# Side-chain changes in a minibinder modelled against a DUF6876 protein

The target is a DUF6876 domain-containing protein, possibly represented here by a single domain. Its site combines a helical surface, bearing aromatic, aliphatic and acidic side chains, with neighbouring loops.

Target sequence: MDNMLETAQFTGSQTFTRIGFNKSIMSEGVLYVAEKMKAFWLVQDVDLYVRELAKEGKNVNFIVCHVTPDGEGATMTFEDGNDEVLKTVNVSYTDFDFSRIKGEKLTVWVQPNEFGAYTIFLPSEY

Starting binder, 86 residues: SEELAEKFKKLLESEYMKKYLSPYGEDFKKAFKELMEEVIKSAKENGEDLEEAFKKVLEKVKDKYSEEQVIRFEYYFMFMLYEISQ

Folding the sequences together gives this model.
């Protein structure tokens, strides 16, 4: 019960954290999840796969990424703003504890930023 | 600073980094660790910060790796910088 991540408290972000050298950044809420779940790899994979979608010519002006448990691993789905699934990625193993996320589903949103890269944030921070 | 380089080295050798890198194959993990050891050595020997050292060291070897591997080295380096700044 008190082990749940309180992501709803993140209603906006005043600071952002760099993901790599490519000017992609994450919000305070995404950082919270990444730290608590030891899951920077997940944020990095979100950035990586959105960049791949862009290279494929897909519309990446707004991406919804859902992460759900799948056996000992997880499934990551990347959708556009019209619920069309653009990519599905299977993670074969993770110790991400989905029981700490409401509905056992992590959702992050991705939008291009003014630096030619991406900002990753929680839906509650929109 | 030399304090940051020491924290970086401790993090690199930690159980946390072993677990964080566990989804990747042994070749990637070995390459990343060797790259970071060279970054630490370069930063100490040349009096440069870790990011300057990383860019220089990575440039020397990046042709040996795919674009995806290079960006993952960059991701993990930035994660380590974040961790030691806490």

The binder presents helices 2, 4 and 5 to this site. Every structure and effect reported here comes from computation, not measurement. Each variant is built on and compared with the template, the leading design at that point.

## 1. E74F+Y76H

Following E74F+Y76H, the binder is predicted to bind much more weakly, and the template stays. In the template's helix 5, Glu74 lies against target Phe21 and Tyr76 against target Gln44. The variant cannot be placed reliably, so neither change can be singled out.

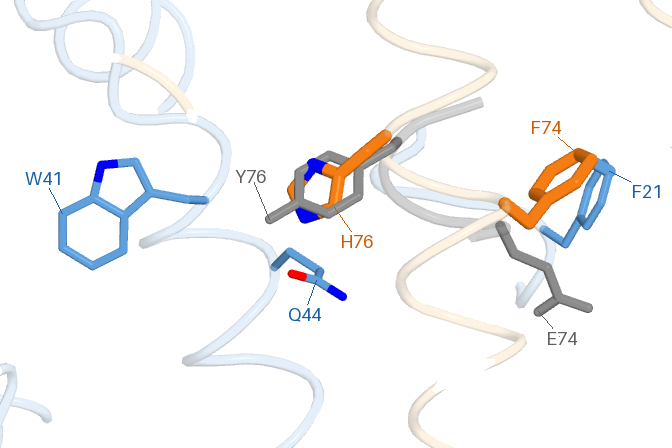
E74F+Y76H near target Phe21, Trp41 and Gln44, with old side chains gray, new ones orange and target residues blue. The close-ups each come from a single predicted structure, whose polar contacts are dashed; only those that persist from model to model count as bonds in the text.

## 2. I71H+Y76W

I71H+Y76W is a large predicted loss and is dropped. In helix 5, Ile71 originally grazes target Leu48, while Tyr76 meets target Gln44. The larger rings may fit poorly, but there is no dependable model to confirm this.

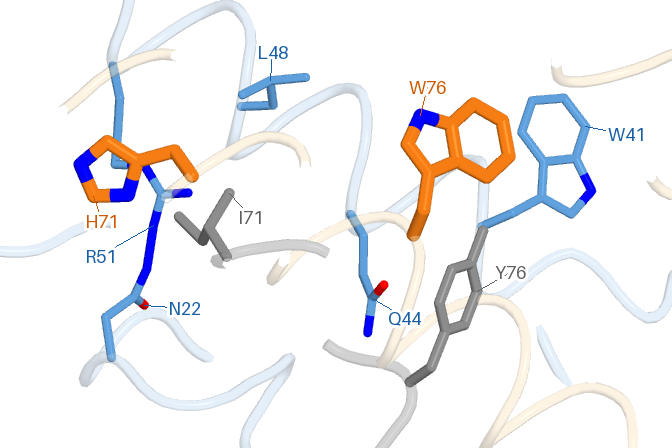
I71H+Y76W beside target Trp41, Gln44, Leu48 and Arg51.

## 3. Y16K+K55S+E74Q

The computed outcome of Y16K+K55S+E74Q is much poorer engagement, and it is rejected. Binder Tyr16 (helix 2) normally touches target Lys38, while binder Lys55 (helix 4) and Glu74 touch target Phe21. Lys16 might be repelled and Ser55 too short, although the variant's placement is too uncertain to tell.

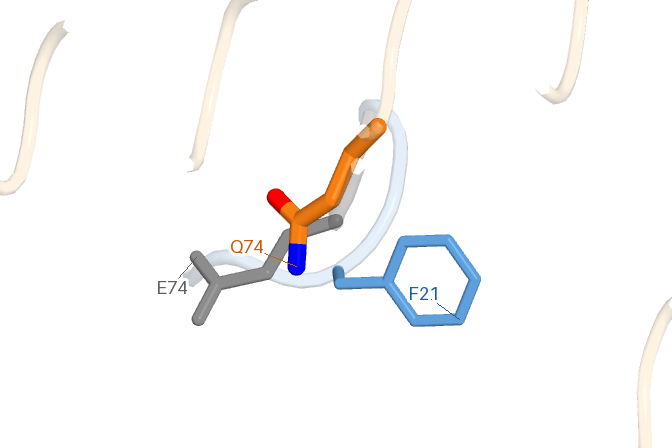
E74Q beside target Phe21.

## 4. K60E

Following K60E, the target is expected to be bound about as well as by the template, which is retained. Neither lysine nor glutamate at this helix 4 position makes lasting target contact.

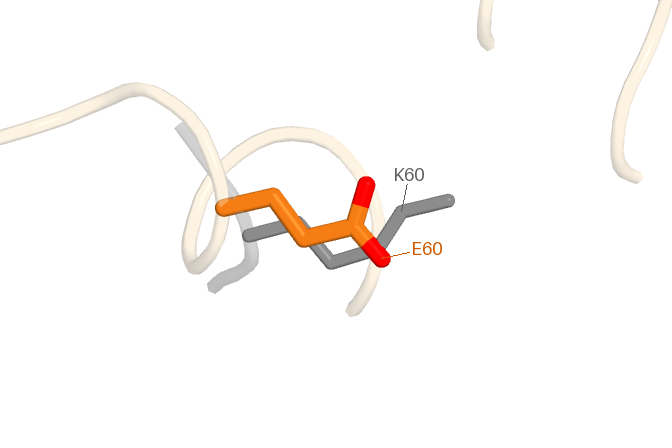
K60E, with no target residue close enough to draw.

## 5. Y20W

The modelled Y20W variant appears to be a weaker binder and is dropped. Like Tyr20, the new tryptophan in helix 2 rests against target Phe40 and Trp41, but it loses the hydrogen bond to target Gln44. Extra aromatic surface apparently cannot replace a polar contact.

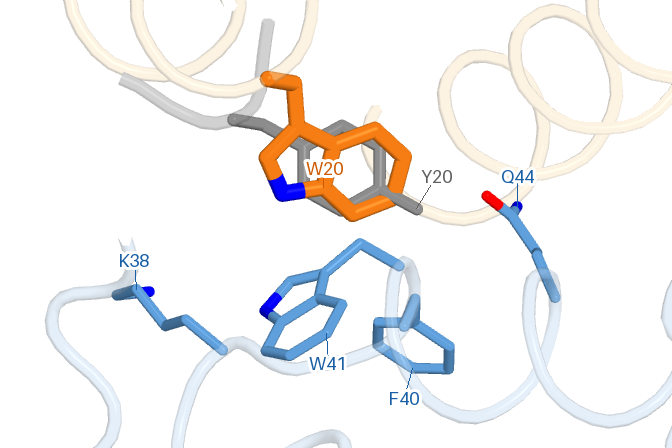
Y20W among target Lys38, Phe40, Trp41 and Gln44.

## 6. E68A+F79M

Following E68A+F79M, predicted binding is weaker, and the template stays. In helix 5, shortening Glu68 to alanine removes most of its contact with target Leu48, whereas Met79 preserves that of Phe79 with target Phe40. The lost packing is a plausible but untested cause.

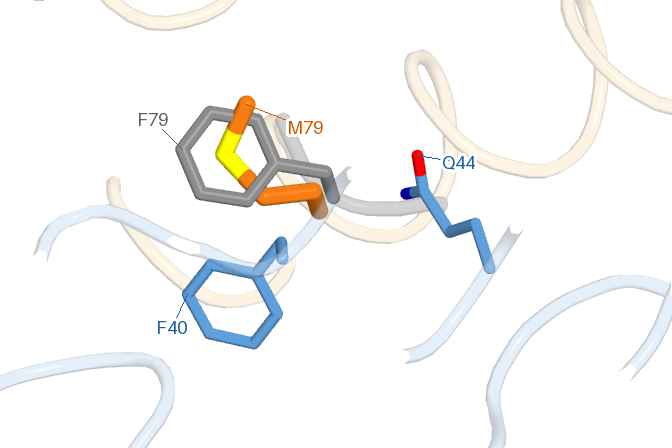
F79M beside target Phe40 and Gln44.

## 7. M78L

M78L is a predicted loss and is not kept. Met78 in helix 5 covers the target loop from Arg18 to Phe21; leucine misses Ile19 within it. The salt bridge from binder Lys19 to target Asp95 also disappears. Leucine's shape may suit this loop less well.

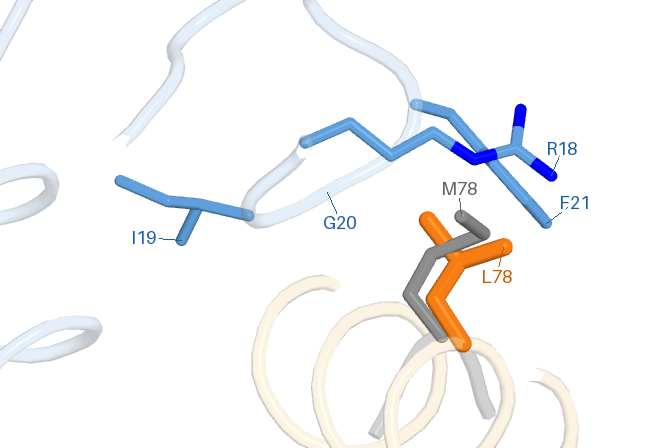
M78L against target Arg18, Ile19, Gly20 and Phe21.

## 8. Y20N

The computed outcome of Y20N is a large improvement, making it the template. Asparagine gives up tyrosine's contacts with target Trp41 and Gln44, but touches target Lys38 and Phe40 and hydrogen-bonds to the Phe40 backbone. A short polar side chain plausibly lets helix 2 settle more favourably.

Elsewhere, binder Ser22, Ile71 and Arg72 gain contacts with target Tyr93, Arg51 and Tyr49, respectively, while binder Glu51 leaves target Arg18 and Phe21.

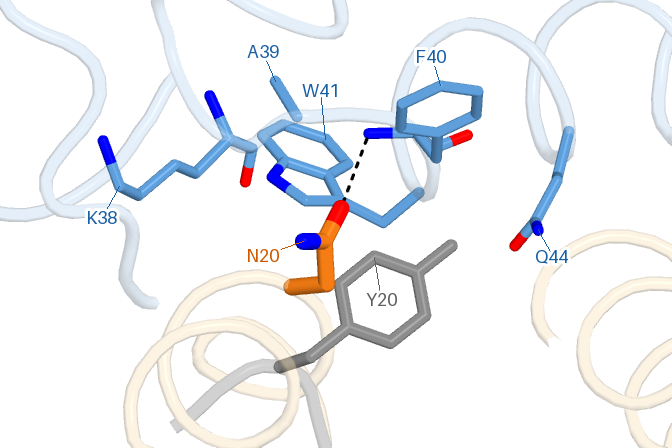
Y20N beside target Lys38, Ala39, Phe40, Trp41 and Gln44.

## 9. I71L

Following I71L, the target is expected to be bound far less well, so Ile71 stays. Leucine keeps isoleucine's contact with target Leu48 but not with Arg51. Hydrogen bonds from binder Arg72 to target Tyr49 and binder Tyr75 to target Arg51 also vanish. The altered branching may unsettle this stretch of helix 5.

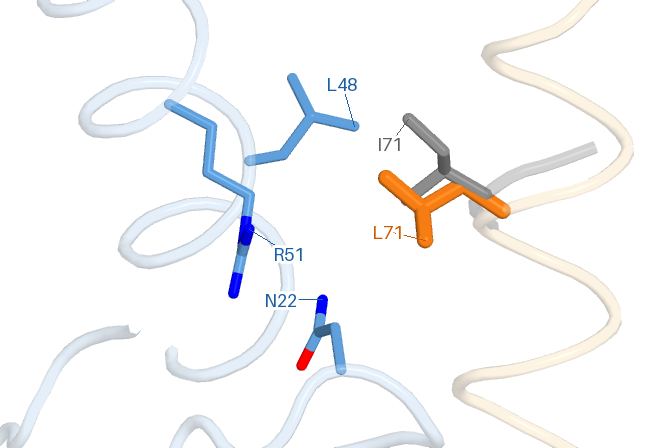
I71L near target Asn22, Leu48 and Arg51.

## 10. K19S

The modelled K19S variant appears to be a stronger binder and becomes the template. In helix 2, serine still touches target Lys38 and replaces the salt bridge to target Asp95 with a hydrogen bond. Binder Pro23 also reaches target Val91. Removing a positive charge beside target Lys38 may help.

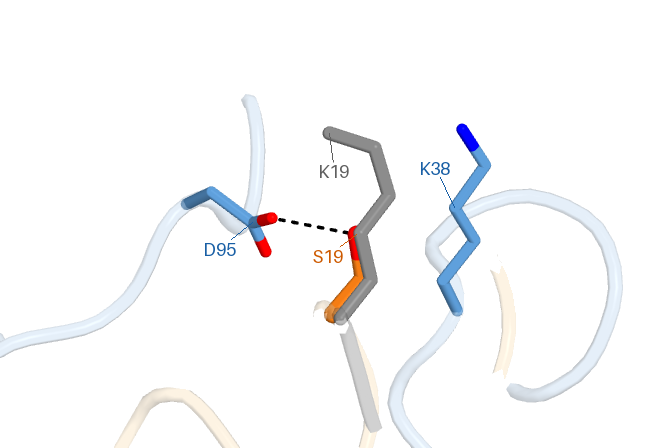
K19S with target Lys38 and Asp95.

## 11. N20L+E74V+Y82F

Following N20L+E74V+Y82F, predicted binding is much weaker, and the changes are discarded. The binder shifts position. Leu20 touches target Phe40 and Trp41 but lacks asparagine's hydrogen bond to the backbone, and Val74 loses target Phe21. In helix 5, Tyr82 contacts target Thr17, Leu31 and Phe40 and hydrogen-bonds to Glu35; Phe82 instead meets target Arg18, Gly20 and Phe21. Losing these polar anchors together may explain the shift.

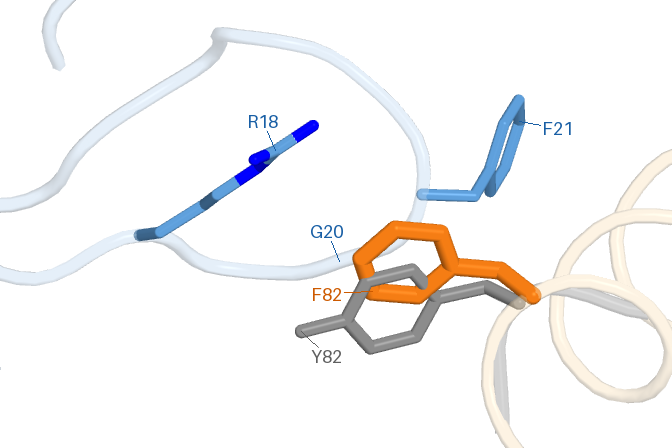
Y82F near target Arg18, Gly20 and Phe21, with the old binder superposed on the new pose.

## 12. E68L+Y75R

E68L+Y75R is a large predicted loss and is rejected. Leu68 maintains contact with target Leu48. Tyr75, in helix 5, spans target Ile19, Gly20, Gln44, Asp47 and Leu48 and hydrogen-bonds to Asp47, Arg51 and the Leu48 backbone. Arg75 forms a salt bridge with target Asp47, but loses Ile19 and approaches the like-charged Arg51. This suggests that a neutral aromatic fits better, although the changes are not separated.

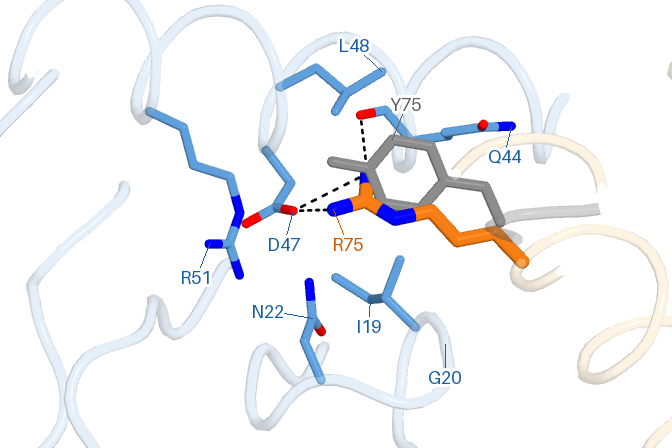
Y75R among target Ile19, Gly20, Gln44, Asp47, Leu48 and Arg51.

## 13. M78V+F79M

The computed outcome of M78V+F79M is improved engagement, and both changes enter the template. Val78 reaches target Ile19, which Met78 misses in this template, while retaining Arg18, Gly20 and Phe21. Met79, like Phe79, touches target Phe40. Compact valine may fit the loop better, but the credit belongs to the pair.

Binder Glu51 regains target Arg18 and Phe21. Binder Ile71 and Tyr75 lose target Arg51, so losing those contacts probably does not by itself explain the I71L result.

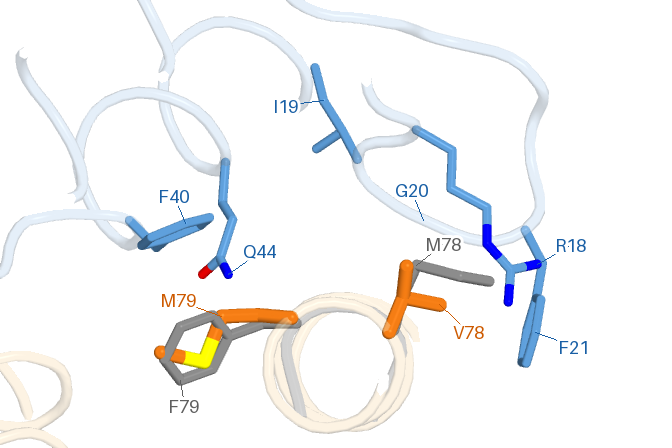
M78V+F79M with the target's Arg18–Phe21 loop, Phe40 and Gln44.

## 14. S22K

Following S22K, the target is expected to be bound about as well as before, and the template stays. Lysine in helix 2 keeps serine's contact with target Tyr93 and adds a salt bridge to target Asp95. The cost of desolvating the charges may offset that pairing.

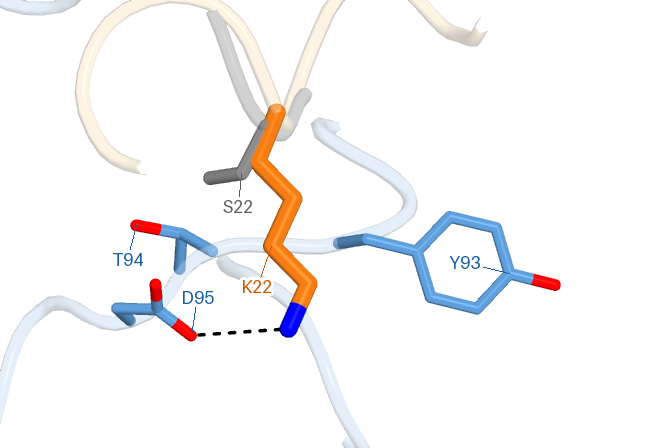
S22K beside target Tyr93, Thr94 and Asp95.

## 15. K9E+E37S

The modelled K9E+E37S variant seems essentially no different as a binder and is not adopted. These positions, in helices 1 and 3, have no persistent target contact before or after.

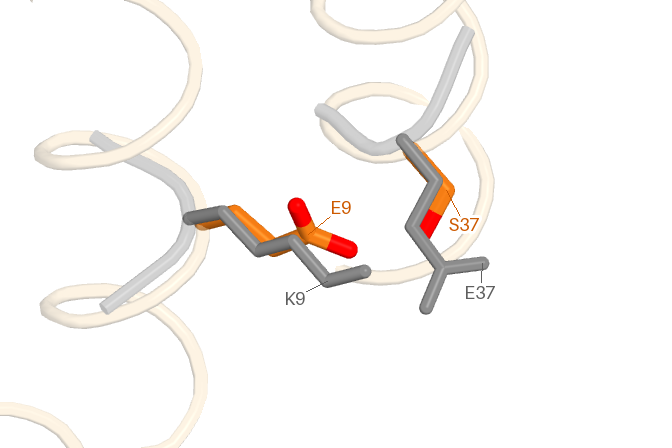
K9E+E37S, with no target residue within drawing range.

## 16. E51R+E67N+L81I

Following E51R+E67N+L81I, predicted binding is about as strong as before, so the template is retained. Binder position 51 (helix 4) loses its salt bridge to target Arg18 and its contact with target Phe21. In helix 5, positions 67 and 81 lose marginal contacts with target Lys55 and Arg18. These interactions appear dispensable.

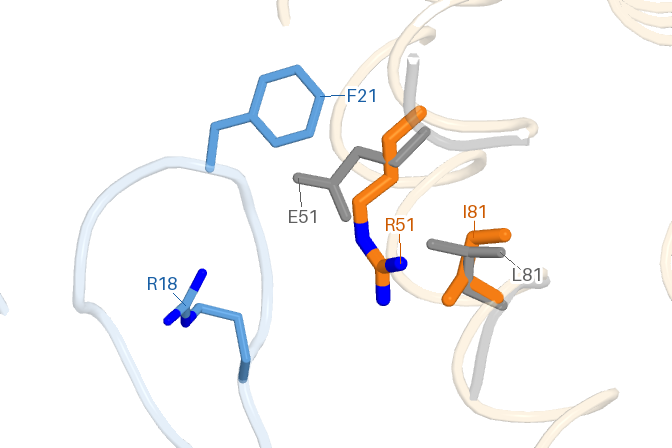
E51R and L81I near target Arg18 and Phe21.

## 17. F8M+S22L+Y76F

F8M+S22L+Y76F is a predicted gain and becomes the template. Position 8, in helix 1, remains outside the interface. Leu22 extends serine's contact with target Tyr93 to Thr94 and Asp95, and Phe76 adds target Trp41 to tyrosine's contact with Gln44. Binder Asn20 trades packing for further hydrogen bonds to the backbone of target Lys38 and Trp41. Broader nonpolar contact plausibly helps, but no change is isolated.

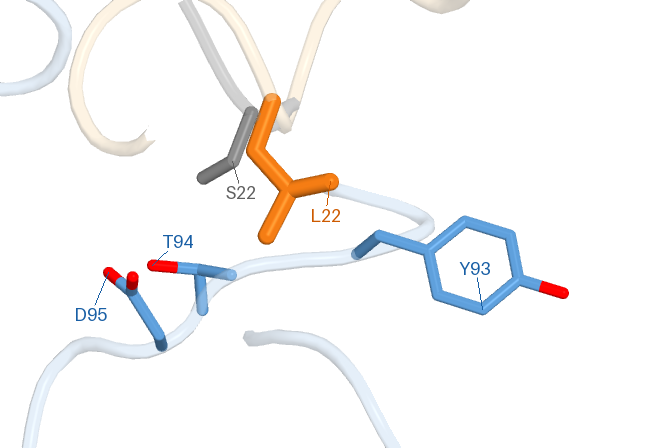
S22L against target Tyr93, Thr94 and Asp95.

## The final design

The best design overall carries F8M+K19S+Y20N+S22L+Y76F+M78V+F79M. Its interface is modelled with confidence, and it is predicted to bind far better than the starting binder.

Final sequence: SEELAEKMKKLLESEYMKSNLLPYGEDFKKAFKELMEEVIKSAKENGEDLEEAFKKVLEKVKDKYSEEQVIRFEYFFVMMLYEISQ

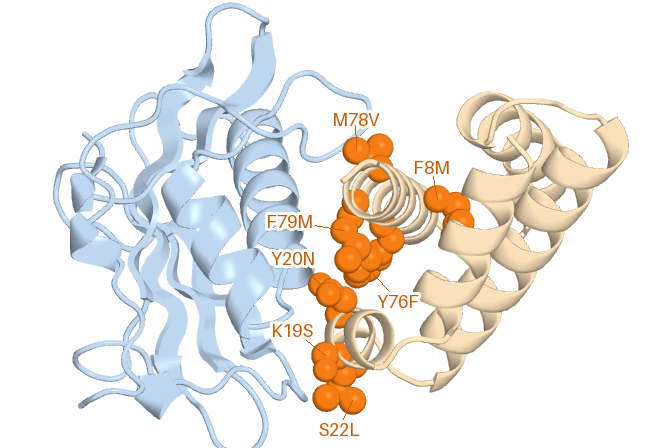
The final complex, with the target pale blue, the binder pale orange and side chains that differ from the start as orange spheres.

## What the target wants

In binder helix 2, the predictions favor small polar side chains: Asn20 for the target backbone around Phe40, and Ser19 for target Asp95. Alongside them, Leu22 covers the target's Tyr93 loop, and Tyr24 meets target Trp41 and Asp45.

In helix 5, they favor Ile71 against target Leu48, and retain Arg72 for target Asp45 and Tyr49. With support only from combined changes, they also favor Tyr75 beside target Asp47, Phe76 at Trp41, Val78 on the Arg18–Phe21 loop, and Met79 and Tyr82 at Phe40. Binder Phe54, Lys55, Glu74 and Phe77 surround target Phe21.

The predictions argue against bulky hydrophobic residues at binder position 20, leucine at 71 or 78 and, less certainly, arginine at 75 or replacement of Glu74. Peripheral salt bridges and charge changes away from the interface offer little predicted benefit.